Fitting a minibinder to a Sel1 repeat protein

How can one small protein complement a surface that mixes nonpolar side chains, tyrosine rings and charges? Burying the first is usually favorable, but burying a charge or hydroxyl is costly unless it finds a partner. This largely helical site belongs to a Sel1 repeat family protein from Opitutae, and the binder has 64 residues in two helices. Every structure here, and every gain, loss or lack of change, is computed rather than measured.

Target sequence: MKCLIPIIIIVVASLGPSHRLGATEDANDFIGPVLAAADSGNATAQALVGTMYYYGYGLNQDYKKAFFWYKLAAEFGEVSAQATLGRMYYLGHAVRQDLVQAHKWYDIASINGHEDAGSYRHRVSEKMSHDQIIEAQELAASWIYKFKN

Starting binder: MSAVEKMIKEETKKANEKRAKLEKEAKETESKDLKEKVEIAIEEVKALQVQLKALKEFVEKLKQ

The two are predicted to dock like this:
Amino acid sequence: MKCLIPIIIIVVASLGPSHRLGATEDANDFIGPVLAAADSGNATAQALVGTMYYYGYGLNQDYKKAFFWYKLAAEFGEVSAQATLGRMYYLGHAVRQDLVQAHKWYDIASINGHEDAGSYRHRVSEKMSHDQIIEAQELAASWIYKFKN
Amino acid sequence: MSAVEKMIKEETKKANEKRAKLEKEAKETESKDLKEKVEIAIEEVKALQVQLKALKEFVEKLKQ
């Protein structure tokens, strides 16, 4: 798979901070720093940017951009983003529903210490075949191996 | 309190109201589908609470 990170960075940079007017206003004084931290690979900031795009707070609402930022945060080990990504795949929000990916990301989140993701994973598994569960478990194990190495 | 912090609190409140409405409906109907929707709403509330904590910590670092 070709790396999409450079393309995502170029697109985000070309959009800018979304038509901020009156840059001295309190409503926008943190958005720039959060965006800069996210661009620099801060996974917590990446999850925050995902939330801002998901709800349209400080940025124009954009579910596809929300998904990209949550996915980046999840890939960089941000545990709450891993569970959020699992929920997005489960519901089919911004992406087509994919129970294998939902189970995978809830599993990763649970292994990384998310208190509730094991329960969320179980809910997903109730809709899956045995072969799908095995596939999701193998994908989660593969991800964890690559993350540690 | 920052504007995004206020917005996240507002979305948390909206999600809790949706959760409470869905819980009442699920109890009245004993529907498995509505109980699942309640569980997802609770999940969203918890996720927003984590995001609020993360934002507060991030903003505090900017003040340093």

Each round makes replacements in the binder and is compared with the best design so far, initially the starting one.

What happens on changing glutamate 11 to lysine and glutamate 43 to aspartate? Glu11 touches target Tyr55 and hydrogen-bonds to Tyr57, while Glu43 forms salt bridges with target Arg87 and Arg123 and a hydrogen bond with Tyr106. Predicted binding is greatly reduced, and no reliable complex emerges. Either the reversed charge or the shortened reach could be responsible.

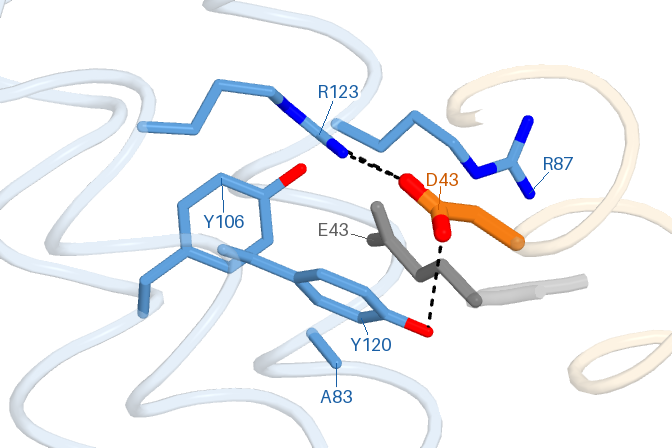
Glutamate 43 to aspartate near target Arg87, Tyr106 and Arg123, with the old side chain gray, the new one orange and target residues blue. In every panel, a dashed line is a polar contact in that particular model; the text counts only contacts that most of the models share.

What about alanine 54 to valine with phenylalanine 58 to tyrosine? Ala54 grazes target Thr44 and Leu48, and Phe58 rests on target Pro33, Val34 and Ala37. The pair is predicted to bind worse. The binder shifts, Val54 presses against Thr44 and Leu48, and Tyr58 keeps only Val34. This nonpolar patch may dislike the hydroxyl, or the valine may crowd it.

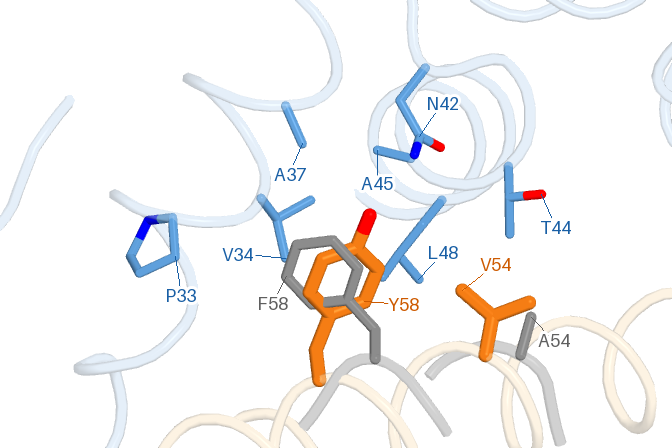
Phenylalanine 58 to tyrosine and alanine 54 to valine, with target Pro33, Val34, Thr44 and Leu48.

How does the design respond to isoleucine 40 to tyrosine and leucine 62 to glutamine? Ile40 lies against target Tyr90 and Leu91, and Leu62 against target Pro33. Predicted binding is sharply reduced. Tyr40 gains target Arg87 and a hydrogen bond to Arg123 but leaves Leu91, and Gln62 only brushes Pro33. The larger ring may be pushing the binder out of position.

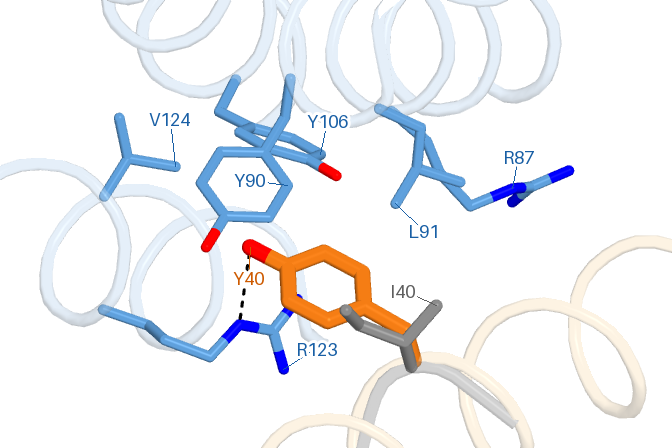
Isoleucine 40 to tyrosine among target Arg87, Tyr90, Leu91 and Arg123.

What follows from serine 2 to methionine and leucine 48 to serine? Ser2 touches target Phe30, and the binder's Leu48 touches target Tyr55. Predicted binding is improved, making this the best design so far. Met2 has no lasting contact, while Ser48 stays against Tyr55 and hydrogen-bonds to it through the backbone. The binder resettles, with its Glu44 now bonding to target Tyr54. That new fit may explain the gain, but neither replacement can claim it alone.

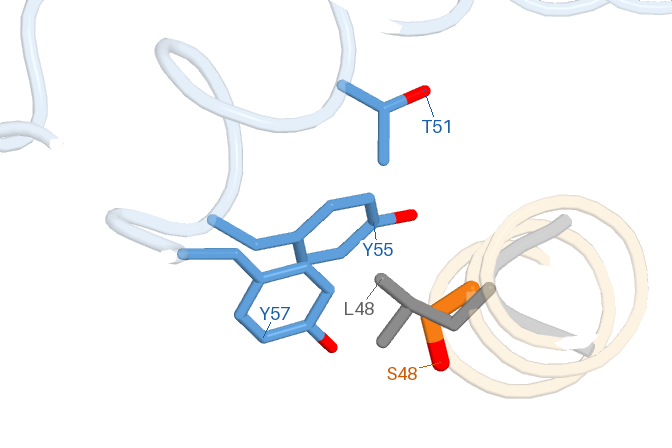
Leucine 48 to serine beside target Thr51, Tyr55 and Tyr57.

What does methionine 7 to phenylalanine do? Met7 leans on target Tyr57. The replacement is predicted to be helpful and is carried forward. Phe7 touches both Tyr57 and target Phe30, so a broad, rigid ring probably suits these aromatic neighbors better than a flexible chain.

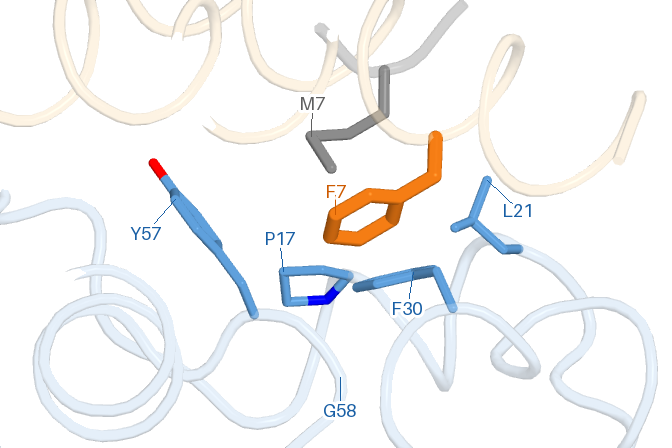
Methionine 7 to phenylalanine with target Phe30 and Tyr57.

How do alanine 3 to phenylalanine and leucine 52 to valine fare? Ala3 lightly meets target Asp26 and Ala27, and Leu52 sits on target Tyr57. The design is predicted to bind much worse. Phe3 finds target Arg20, Val52 loses Tyr57, and the binder's Phe7 and Glu11 lose packing as it moves. Extra bulk at 3 or lost reach at 52 could unseat this region.

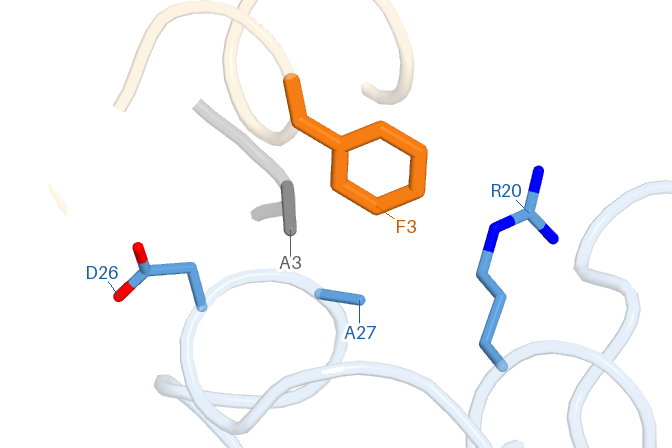
Alanine 3 to phenylalanine near target Arg20, Asp26 and Ala27.

What comes of leucine 22 to lysine and glutamate 44 to arginine? Leu22 has no regular partner, whereas Glu44 hydrogen-bonds to target Tyr54 and Tyr55 and pairs with Arg87. Predicted binding is heavily reduced, leaving no trustworthy arrangement to inspect. Repulsion between the new arginine and target Arg87 is a plausible cause, though the lysine may contribute.

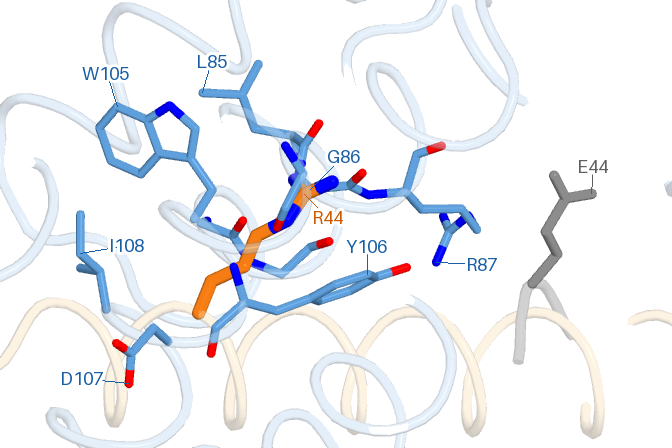
Glutamate 44 to arginine, with the variant overlaid on the earlier design's pose near target Ala83, Arg87 and Tyr106.

What is the effect of glutamine 51 to serine? Gln51 hydrogen-bonds to target Thr51 and Ser80. Predicted binding is essentially unchanged, and glutamine stays. Ser51 keeps the bond to Thr51, which suggests that the one to Ser80 is dispensable.

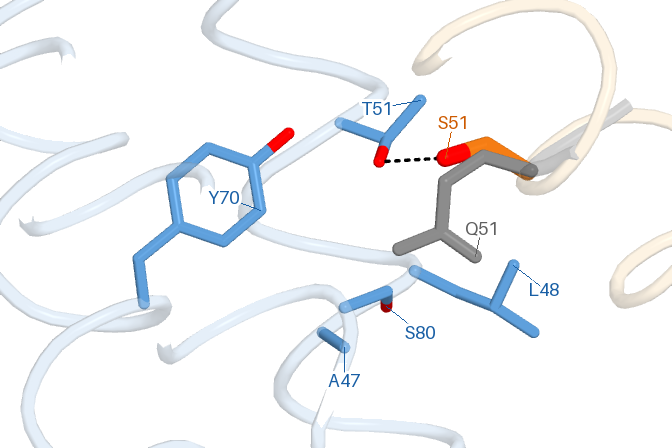
Glutamine 51 to serine near target Thr51 and Ser80.

Suppose the replacements are lysine 18 to leucine and leucine 62 to glutamine: what then? Lys18 touches target Val11, and Leu62 target Pro33. Together they are predicted to be harmless, but are not kept. The binder shifts and both contacts fade, so neither seems essential. This points to Tyr40 as the likelier problem when Gln62 appeared earlier, although the background differs.

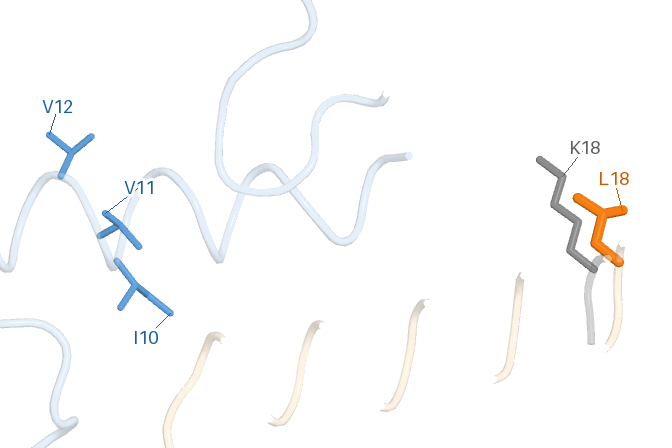
Lysine 18 to leucine near target Ile10, Val11 and Val12.

Where do leucine 22 to isoleucine and glutamate 39 to arginine lead? Leu22 is free of steady contacts, and Glu39 just reaches target Arg123. The pair is predicted to be very harmful. Ile22 also has no partner, but Arg39 puts positive charge against Arg123, and the binder's Glu43 loses its packing on target Arg87 and its bond to Tyr106. Repulsion probably disturbs this polar network.

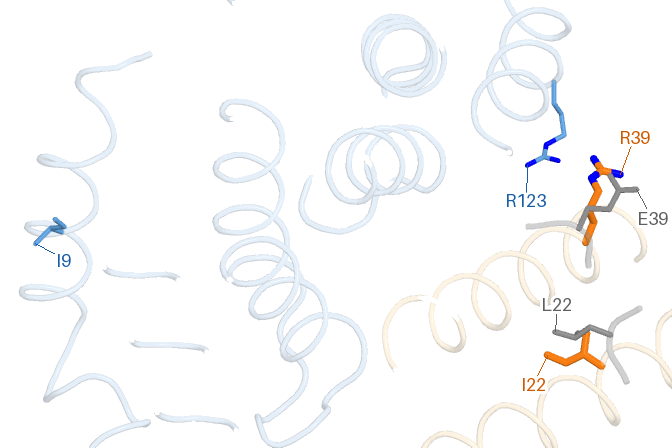
Glutamate 39 to arginine and leucine 22 to isoleucine, with target Arg123 and Ile9.

How does leucine 52 to lysine turn out? Leu52 lies on target Tyr57. Predicted binding is greatly reduced. Lys52 finds no stable partner, and the displaced binder loses the contacts of its Val4 and Phe7 with the target's aromatic rings. Leucine likely helps hold this cluster together in a way a charged chain cannot.

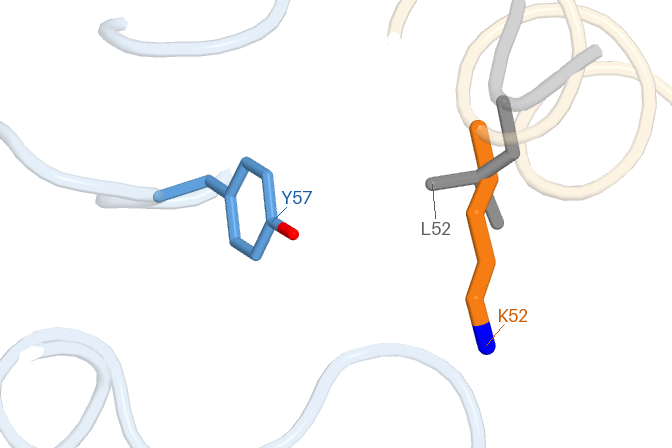
Leucine 52 to lysine beside target Tyr57.

What about alanine 47 to glutamine with phenylalanine 58 to glutamine? Ala47 skims target Tyr55 and Arg87, while Phe58 covers target Val34, Ala37, Ala45 and Leu48. This design is predicted to bind far worse, and the complex cannot be placed with confidence. An amide is probably a poor cover for that nonpolar patch, and Gln47 may also lack room.

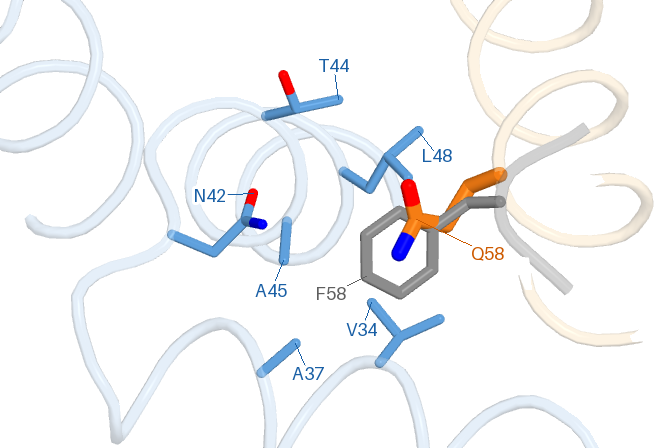
Phenylalanine 58 to glutamine near target Val34, Ala37, Ala45 and Leu48.

What results from glutamate 43 to aspartate and glutamate 44 to lysine? Both glutamates pair with target Arg87; Glu43 also binds target Arg123 and Tyr106, and Glu44 target Tyr54. Predicted binding is again severely reduced, with no dependable structure. Shortening one acid and reversing the other's charge likely breaks the network, though their shares cannot be separated.

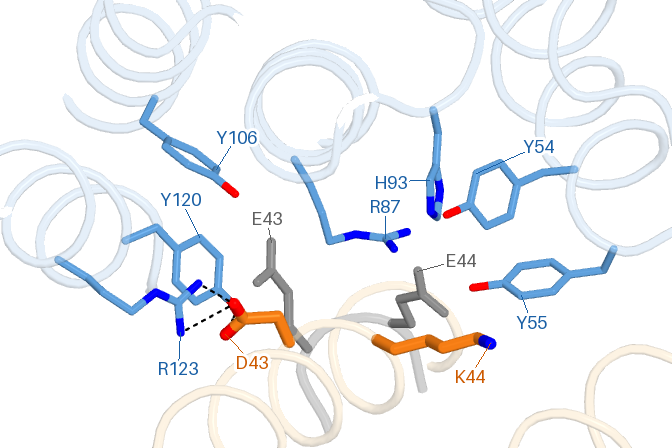
Glutamate 44 to lysine and glutamate 43 to aspartate, with target Tyr54, Arg87, Tyr106 and Arg123.

What does glutamate 11 to proline bring? Glu11 rests against target Tyr57. The replacement is predicted to be highly harmful. Pro11 has no steady contact, and the binder's Val4 and Phe7 come away too. Proline lacks the backbone hydrogen a helix needs, so it probably distorts the first helix.

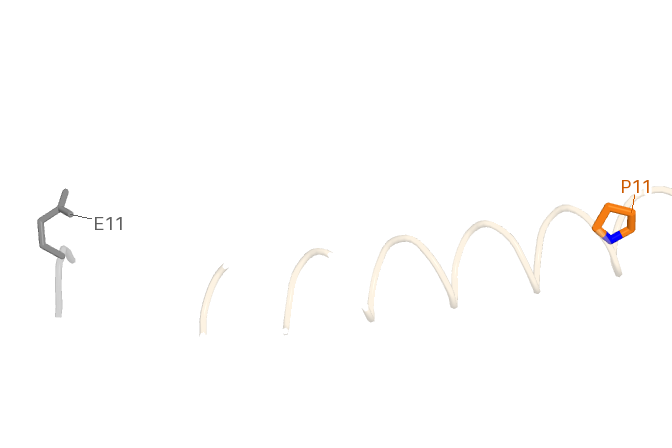
Glutamate 11 to proline, with the old binder overlaid on the new pose.

How do alanine 26 to lysine and serine 48 to leucine compare? Ala26 has no regular partner, and Ser48 touches target Tyr55. The result is predicted to bind better and becomes the best design so far. Lys26 makes no steady contact, while the restored Leu48 spans target Tyr55 and Tyr57. As the binder shifts, its Glu11 regains a hydrogen bond to Tyr57, though Phe7 leaves target Phe30. Wider ring coverage may help, but since both directions at 48 accompany gains, context or the companion replacements probably matter.

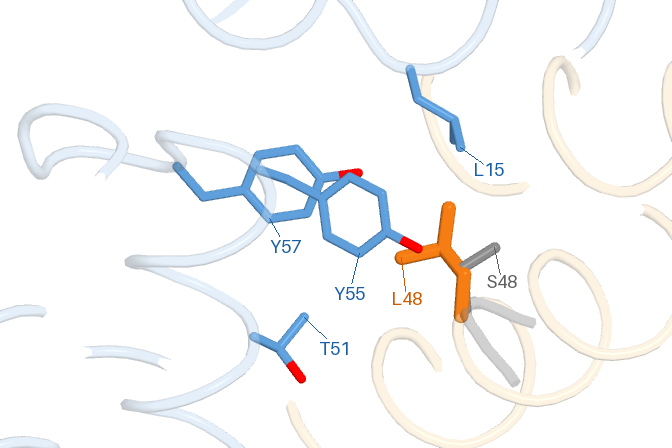
Serine 48 to leucine with target Tyr55 and Tyr57.

What happens with lysine 37 to phenylalanine? Lys37 has no lasting contact with the target. Predicted binding is about the same, so lysine remains. Phe37 finds no partner either, and a ring presumably adds little without a surface to cover.

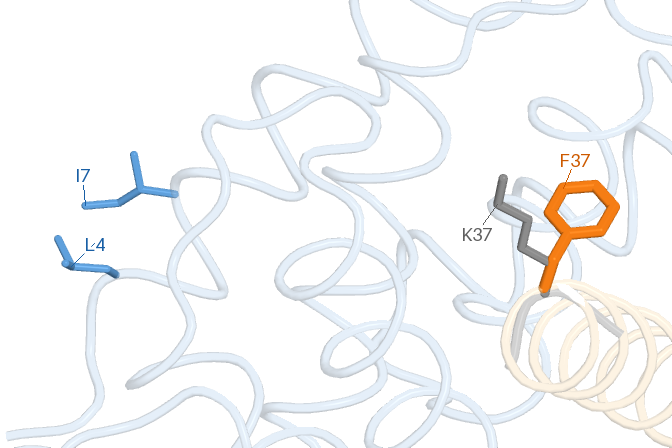
Lysine 37 to phenylalanine with target Leu4 and Ile7.

What of phenylalanine 7 to isoleucine and glutamate 11 to aspartate? Both old residues touch target Tyr57, Glu11 with a hydrogen bond. Predicted binding is reduced. Asp11 keeps that bond and adds target Leu15, but Ile7 hardly reaches Tyr57 and the binder's Leu48 slips off it. Thinner packing around this tyrosine is the likely cost.

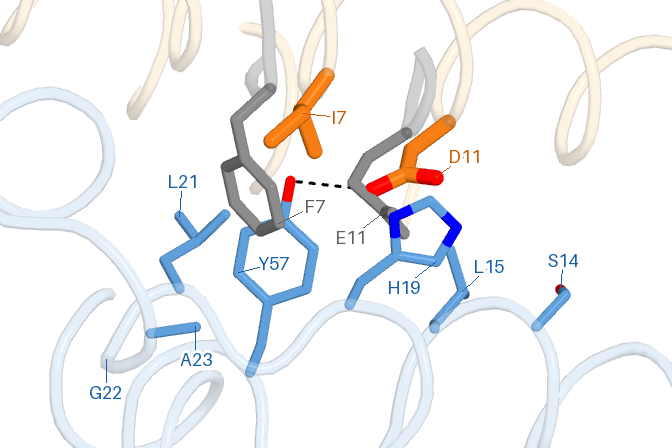
Glutamate 11 to aspartate and phenylalanine 7 to isoleucine near target Leu15 and Tyr57.

How does threonine 29 to arginine play out? Thr29 sits in the binder's loop without a steady target partner. The variant is predicted to bind much worse. Arg29 has no partner either, yet the binder moves and its first helix loses contacts with target Phe30 and Tyr57. Local contacts do not explain this; the loop may influence how the helices sit.

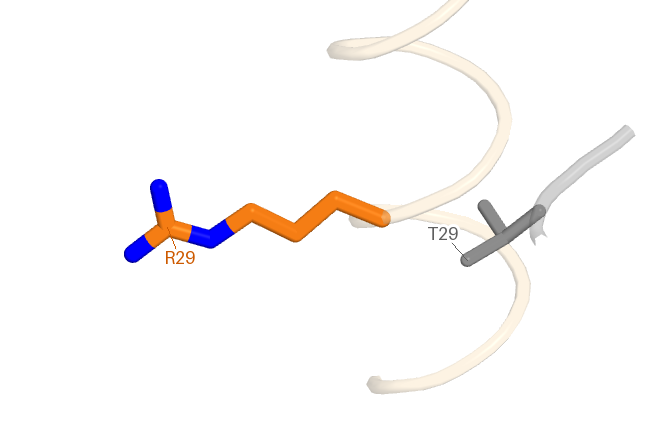
Threonine 29 to arginine, with the old binder overlaid on the new pose.

What follows from glutamate 44 to tyrosine and leucine 52 to tyrosine? Glu44 hydrogen-bonds to target Tyr54 and touches Arg87, while Leu52 now only grazes target Tyr57. The pair is predicted to be harmful. Tyr44 keeps both partners and adds target Leu91, and Tyr52 hydrogen-bonds to Tyr57. However, the binder's Glu11 loses Tyr57 and its Ile40 loses target Tyr90, so the rings seem to gain contacts at their neighbors' expense.

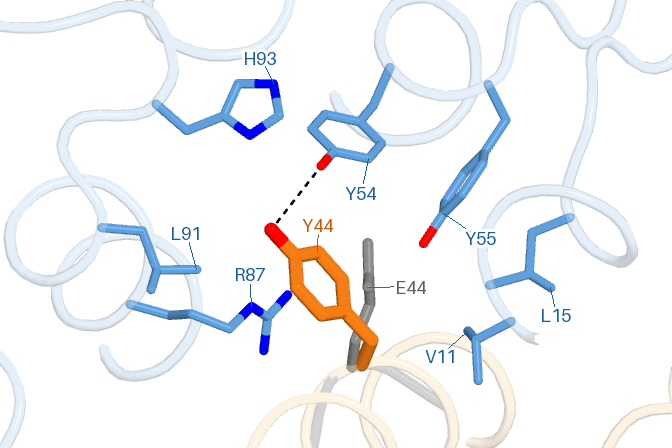
Glutamate 44 to tyrosine among target Tyr54, Arg87 and Leu91.

The best design overall carries serine 2 to methionine, methionine 7 to phenylalanine and alanine 26 to lysine, with leucine back at 48. It is predicted to bind far better than the start, and its modelled interface is confident.

Final binder: MMAVEKFIKEETKKANEKRAKLEKEKKETESKDLKEKVEIAIEEVKALQVQLKALKEFVEKLKQ

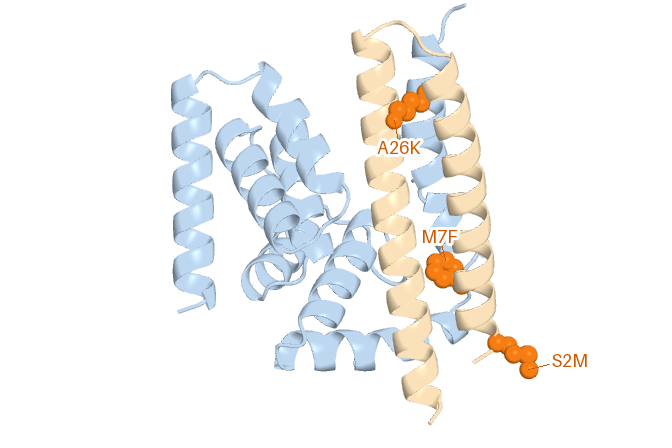
The final complex, with the target pale blue, the binder pale orange and side chains that differ from the start as orange spheres.

The predictions favor a binder that serves three regions. Around target Phe30, Tyr55 and Tyr57, they favor an aromatic ring at binder position 7, the only gain traced to a single replacement, supported by Val4, a hydrogen-bonding acid at 11 and leucine at 52. Leucine at 48 fits here too, on mixed evidence. The nonpolar patch of target Pro33, Val34, Ala37 and Leu48 appears to suit phenylalanine at binder position 58. Around target Arg87, Tyr106 and Arg123, the favored choices are glutamates at 43 and 44 with a compact isoleucine at 40, though these positions are tested only in paired replacements. Untested salt bridges from binder Glu36 and Lys46 to target Lys127 and Asp116, respectively, complete this region.

Binder positions 18, 37, 51 and 62 look tolerant of the replacements tried. The predictions argue against positive charge at 39, 44 or 52, polar groups at 58, proline at 11, arginine at loop position 29, and bulky rings that displace their neighbors.